Our target is a RimI-like enzyme from Micrococcales, annotated as a ribosomal protein S18 acetylase. The site is a mixed surface of loops, strands and a short helix, and we approach it with a 65-residue minibinder.

Here is the target: MNSMSGFADYRPGESEARADLTIRPAAPADLEPMLVLQELAGRPTYPQSLRAAIDDVGRLVVVAFAGDELAGWSKTHFYEERDGAAPAGQYLGGVEVAPDWRRRGVATALTDARLNWIAERAESAWYTVNVGNRASLELHRRWGFTEVARASSFHGVEFSGGAGLLLRADLNGNVATGRHTGTTPSTKGS

And here is the starting binder: MRTSRQFNSIDALADYIRRKGLSKEDAQILLEVFMEVGWDGNGYSPDVENSPSYRAAKRFYDSLQ

Modelled complex:
Amino acid sequence: MNSMSGFADYRPGESEARADLTIRPAAPADLEPMLVLQELAGRPTYPQSLRAAIDDVGRLVVVAFAGDELAGWSKTHFYEERDGAAPAGQYLGGVEVAPDWRRRGVATALTDARLNWIAERAESAWYTVNVGNRASLELHRRWGFTEVARASSFHGVEFSGGAGLLLRADLNGNVATGRHTGTTPSTKGS
Amino acid sequence: MRTSRQFNSIDALADYIRRKGLSKEDAQILLEVFMEVGWDGNGYSPDVENSPSYRAAKRFYDSLQ
């Protein structure tokens, strides 16, 4: 029935299948297109810290490519010391998704990759967010993030309106390849 | 290998830079890390520019240029 063929510039319909993505750690050559995505999001870019993060074995910077096009990227942060209610440990950072690739599973794929990486190194992943960011909160429930604290700041990040949330995901047994099984590491080195 | 160490406050970071006599390049990296996480935590809201800790870090960072 839908045999209407013709000059169609664009398909209506916002329900998009998940993009076919290559997910991998960022390399130095990815820096420039990553900065372009930050600029498109309307935030300042900090090239020296991003370049350092790509080389930092204690952090992950991960990219998502659709063919040769950078569809998005994301990173982790590591805090060596506790700050009040916010523990030391592995934290999710921000996610950048190119406008043309939004709502196609890019943020989910990047978050899966970061949590798999964290699970090889820790039993918990941490995430801080402004309480008003309901979209982020709903997205992260997918991985079992639950609220553990509220404060006006965590780890030097001050939250607009004074309302920050600290959330935790328990990674024991929840992550695919390389998963940690709920045993306490007995060979923890120095 | 150079790390992008995180600090819990701009005062702690500034004190560390001064006491250790960090190079301009190393100080810039650490200040950039500090400022970047402020944007991450607030969903890229421009209100970050009004945060006292962010503004203090930005002033220090700009003074190194």

The binder's second helix lies across target Y46, Q48, S49, K75 and H77. Its N-terminal loop reaches target D56, R59 and H77 through D83, while later residues meet target E158 through S160.

All structures and binding outcomes are predictions, with no experiment behind them. Each candidate carries mutations in the binder and is compared with the template, the best design so far.

We begin with M1R/F34M/D47S/P52E. The original residues only graze the target: M1 near D55, D56 and V57, F34 near G156, D47 near S160, and P52 near E158. In terms of binding, this set presumably makes the binder far inferior to the template. No reliable pose emerges. Such faint contacts do not explain the loss, and we cannot single out one mutation.

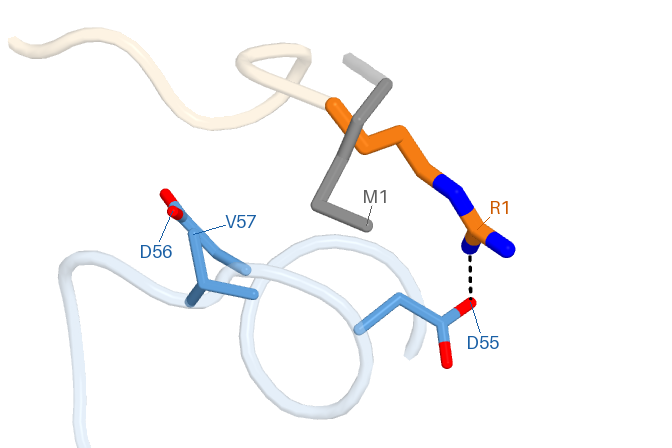
M1R beside target D55, D56 and V57, with the old side chain gray, the new one orange and target residues blue. Only one of the repeated predictions is pictured each time, with dashes for its possible hydrogen bonds; the text goes by what most predictions agree on, which may be fewer bonds.

Next is S45D, at a loop serine that just brushes target S160. By the model's reckoning, this variant is a much weaker binder than the template. It cannot be placed with confidence. An added negative charge may disturb the loop, but the contacts offer no clear explanation.

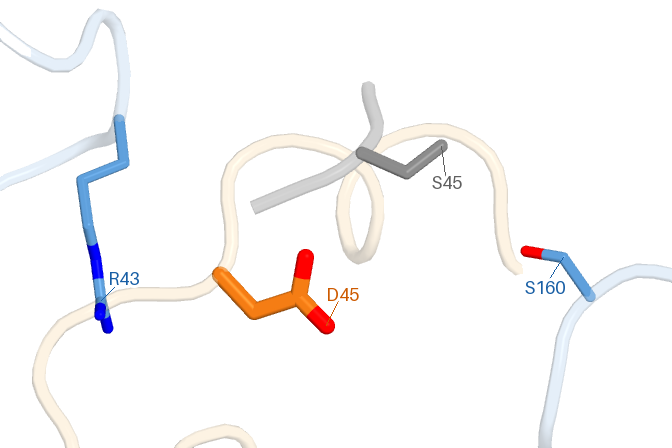
S45D, laid onto the template's pose, with target R43 and S160.

Y44W changes the neighboring tyrosine, which packs against target R43 and E96 and hydrogen-bonds to E96 and the V95 backbone. Predicted affinity is far lower than the template's. The tryptophan only skims target A41 and R43, and binder S4 loses its hydrogen bond to target R59. The larger ring, lacking a hydroxyl, probably cannot settle where tyrosine does.

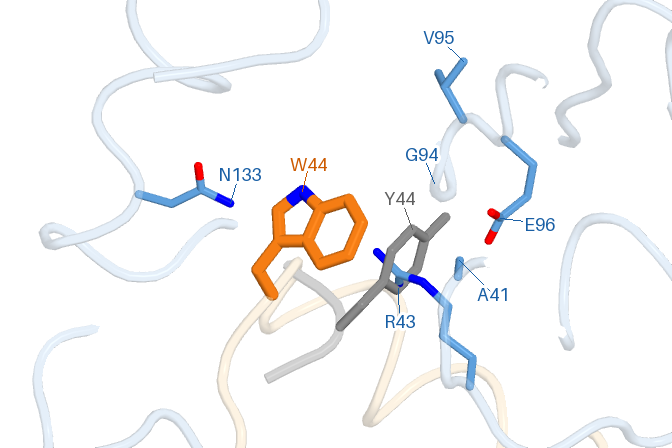
Y44W with target A41, R43, G94, V95, E96 and N133.

Now E32Y, in the second helix. The glutamate rests against target Y46 and Q48, hydrogen-bonding to the Q48 side chain and the backbone of Q48 and S49. The prediction places this candidate far below the template. No dependable pose remains. A carboxylate suits the exposed backbone NH groups at the start of a helix, and tyrosine likely cannot reproduce that fit.

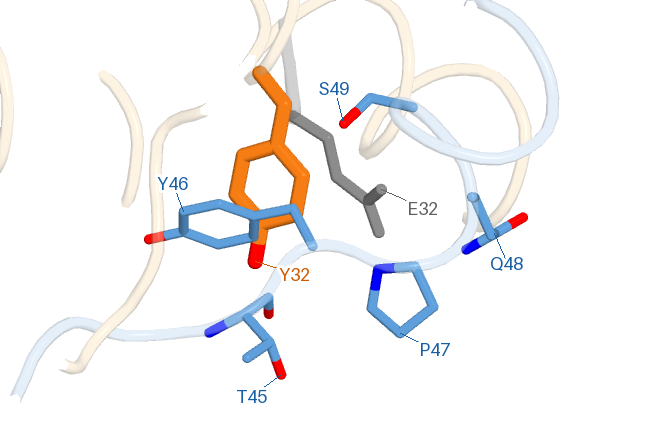
E32Y, overlaid on the template's pose, with target T45 through S49.

One turn along comes E36G. This glutamate lies against target Y46, forms a salt bridge with K75, and hydrogen-bonds through its backbone to R43. The mutation presumably leaves the binder far inferior to the template at binding. The model finds no convincing arrangement. Glycine removes the side chain that meets Y46 and may also loosen the helix here.

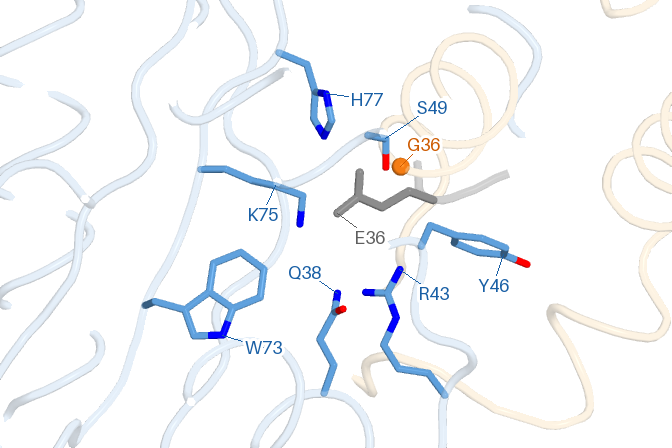
E36G, superposed on the template's pose, with target residues including R43, Y46 and K75.

Consider R5K/F7L/Q28Y/E32Q. Binder R5 forms a salt bridge with target E80, F7 lightly touches Y79 and H155, Q28 grazes Q48, and E32 holds the Q48 and S49 backbone. The model reckons this a much weaker binder than the template. Its pose is unresolved. Losing the carboxylate at 32 is a plausible cause, though the other mutations could contribute.

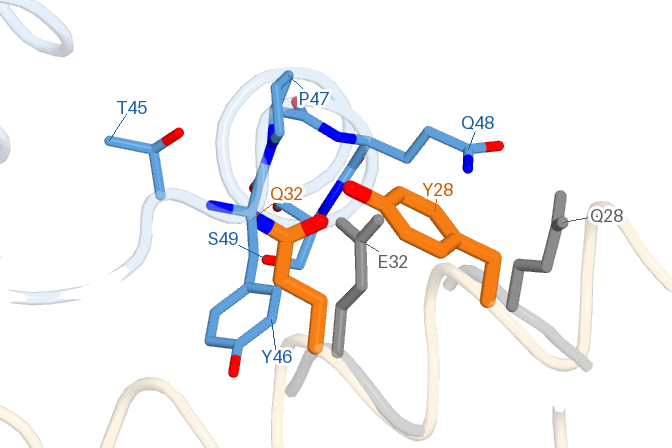
E32Q and Q28Y, laid onto the template's pose, with target T45 through S49.

E32F alters that same glutamate alone, with its contacts to target Y46, Q48 and S49. Expected affinity is far below the template's. Again there is no trustworthy pose. Every replacement tried here removes the carboxylate, which suggests that this spot needs its charge and hydrogen bonding.

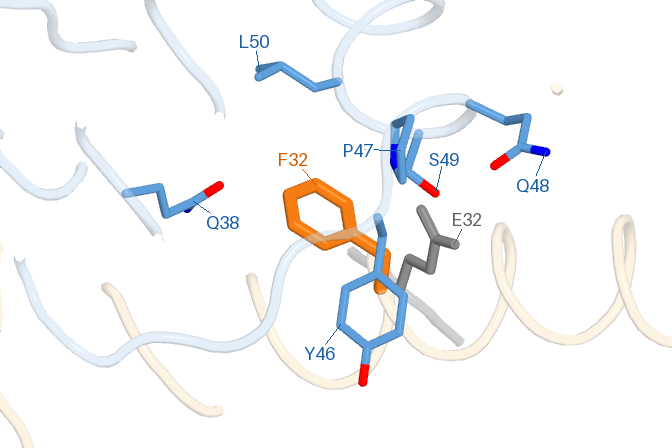
E32F with target Q38 and Y46 through L50.

We turn to N8D/G41N/N42D/K58R. Binder N8 hydrogen-bonds to target R82, H155 and G156, and G41 pairs backbones with N130. Binder N42 bonds to target N130, E158 and S160 and leans on F159, while K58 has no steady contact. The model ranks this set far below the template. In a shifted pose, binder N41 bonds to target T128 and meets F159, but D8, D42 and R58 make only glancing contacts. Aspartate cannot donate hydrogen bonds as asparagine does, which may matter, although no mutation is isolated.

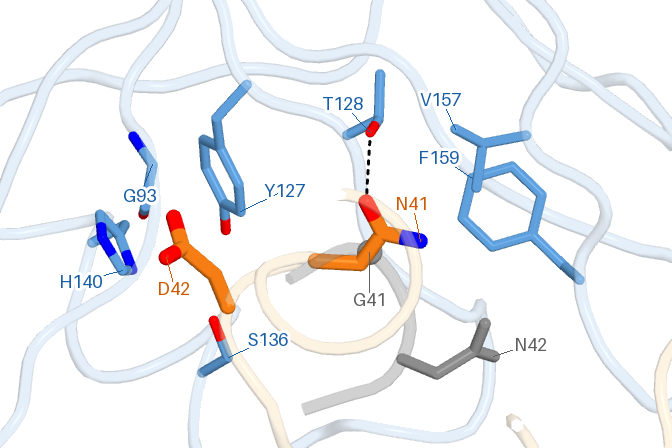
N42D and G41N, with the old binder laid onto the new pose, near target residues including T128, V157 and F159.

In S4G/E25Q/E36L/Y44M, binder S4 starts out bonded to target D56 and R59, and E25 brushes Q48. Binder E36 meets target R43, Y46 and K75, and Y44 meets R43, V95 and E96. For binding, the combination is presumably far inferior to the template. It yields no credible pose. Several polar side chains disappear together, so their effects cannot be separated.

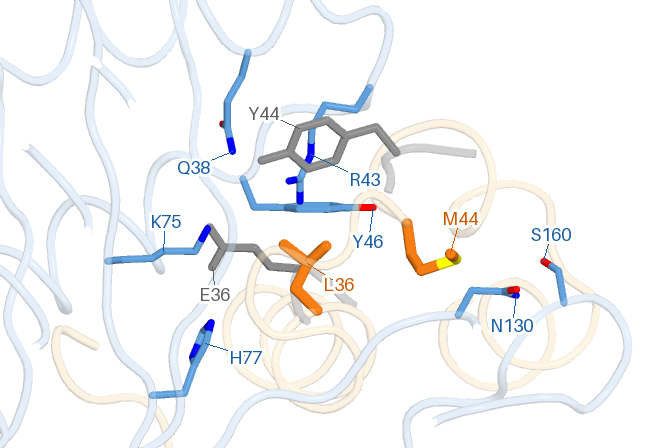
Y44M and E36L, overlaid on the template's pose, with target residues including R43, Y46 and K75.

G38F replaces a second-helix glycine that scarcely reaches target V157. By the model's reckoning, this is a stronger binder than the template. The phenylalanine packs against V157, while binder W39 gains packing and a hydrogen bond with target Y46. Covering a nonpolar side chain, and perhaps steadying the helix, likely outweighs the loss of binder Y44's bond to target V95. This becomes the template.

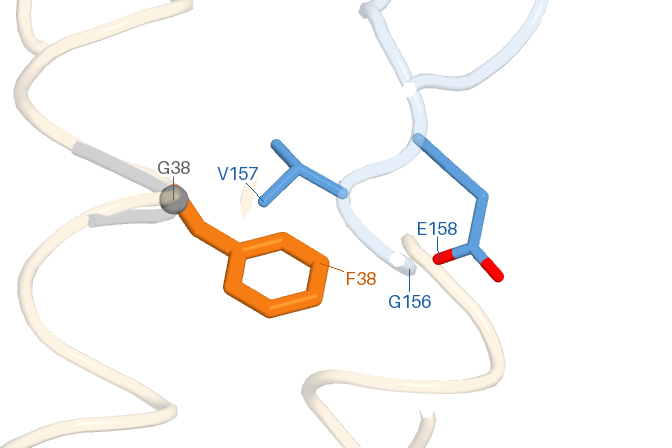
G38F with target G156, V157 and E158.

On it we test Q6E/I29T/D40E/S51L. Binder Q6 bonds to target H77 and lies along H77 through Y79, I29 rests on Q48, and S51 on E158. Binder D40 forms salt bridges with target R43 and K75 and bonds to H77 and G94. Predicted affinity is higher than the template's.

Binder E6 keeps the glutamine's contacts and adds a salt bridge to target R59, and T29 adds a hydrogen bond to Q48. Binder E40 gives up target R43 but retains K75, H77 and G94, and L51 still meets E158. Better polar pairing may explain the gain, but the credit belongs to the set, which we carry forward.

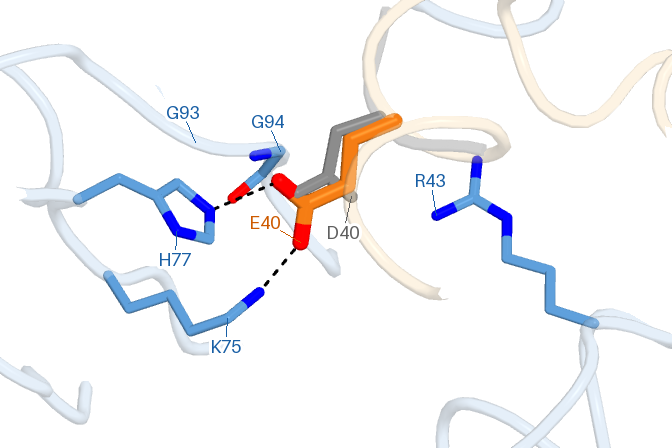
D40E with target R43, K75, H77, G93 and G94.

S4T changes a serine that sits against target A52 and R59 and hydrogen-bonds to D56 and R59. The prediction puts it about level with the template. Threonine keeps the A52 contact, the D56 bond and a backbone bond to R59, though some salt bridges elsewhere drop out. The shared hydroxyl probably does the essential work. The template keeps serine.

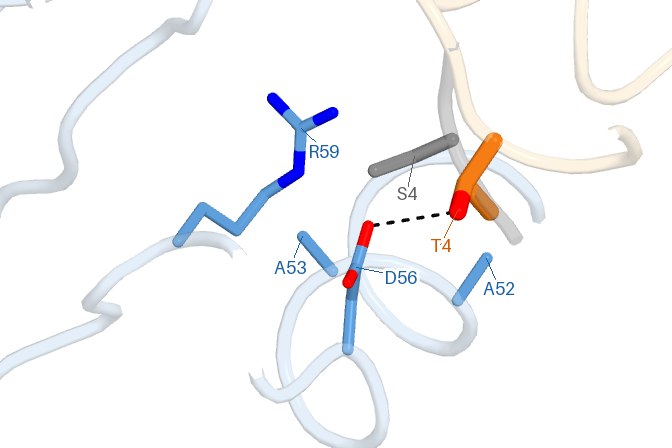
S4T with target A52, A53, D56 and R59.

Now Y44I, where the template's tyrosine packs against target R43. This presumably makes the binder inferior to the template in binding. Isoleucine barely reaches target A41, G42 and R43, and binder V37 loses contact with target H77. Since tryptophan also fares poorly, the position seems to depend on tyrosine's particular shape and chemistry more than on hydrophobic bulk.

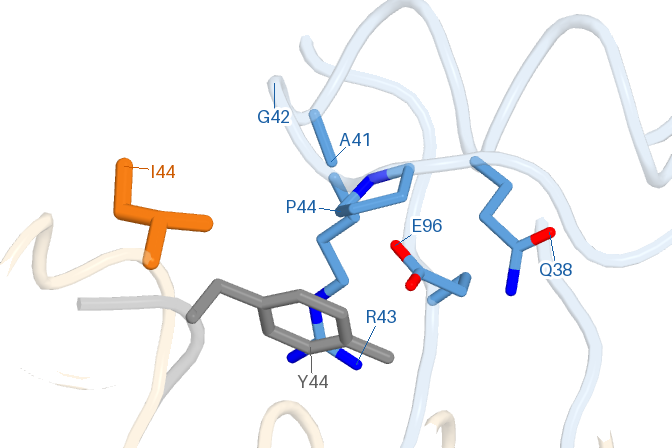
Y44I with target Q38, A41 through P44, and E96.

E36S revisits a glutamate that now lies against target Y46, bonds to S49, and forms salt bridges with R59 and K75. The model reckons it about as good a binder as the template. Serine keeps only the Y46 contact, so those salt bridges appear dispensable here. Glycine's earlier result may reflect lost packing or helix stability, although that template was different. We keep glutamate.

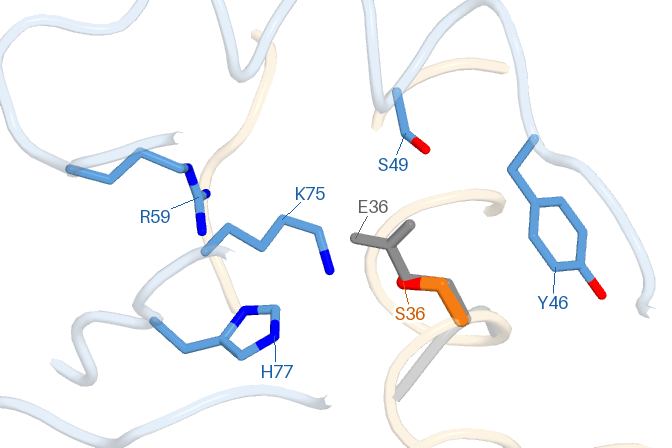
E36S with target Y46, S49, R59, K75 and H77.

V33G removes a valine side chain that presses against target S49. Expected affinity is higher than the template's. The glycine backbone hydrogen-bonds to S49, and binder L51 gains contact with target S160, although the salt bridges from binder R5 to target E80 and binder E36 to target R59 are lost. Removing bulk plausibly lets the helix sit closer. We adopt this mutation.

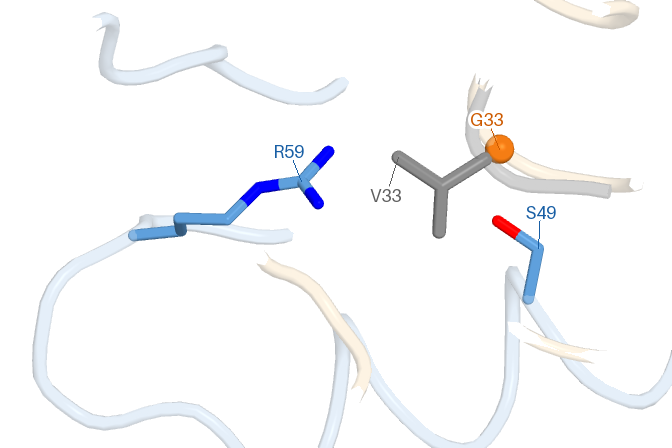
V33G with target S49 and R59.

The best design overall is therefore Q6E/I29T/V33G/G38F/D40E/S51L, predicted to bind far better than the start, with a confidently modelled interface.

Its sequence is: MRTSREFNSIDALADYIRRKGLSKEDAQTLLEGFMEVFWEGNGYSPDVENLPSYRAAKRFYDSLQ

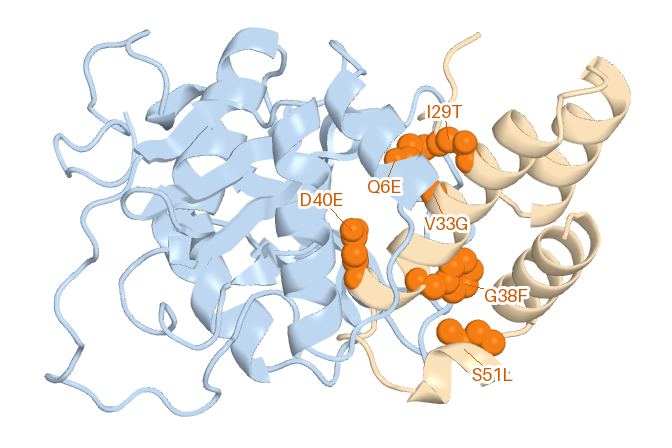
The final complex, with the target pale blue, the binder pale orange and the side chains that differ from the start as orange spheres.

So what does this target want? Along the binder's second helix, the predictions favor glutamate at 32 against the target Q48 and S49 backbone, glycine at 33 beside S49, and phenylalanine at 38 over V157. Position 36 accepts glutamate or serine against target Y46. Outside that helix, they favor tyrosine at 44 against target R43 and a small hydroxyl side chain at 4 for D56.

Supported only as a group are glutamates at 6 and 40, facing target R59 and K75 respectively, threonine at 29 and leucine at 51. Binder N8, G41 and N42 keep hydrogen bonds to the target's loops and N130 and seem worth preserving, though none is tested alone.

The predictions argue against aromatics at 32, glycine at 36, tryptophan or isoleucine at 44, and aspartate at 45, where a residue that hardly touches the target still appears to matter.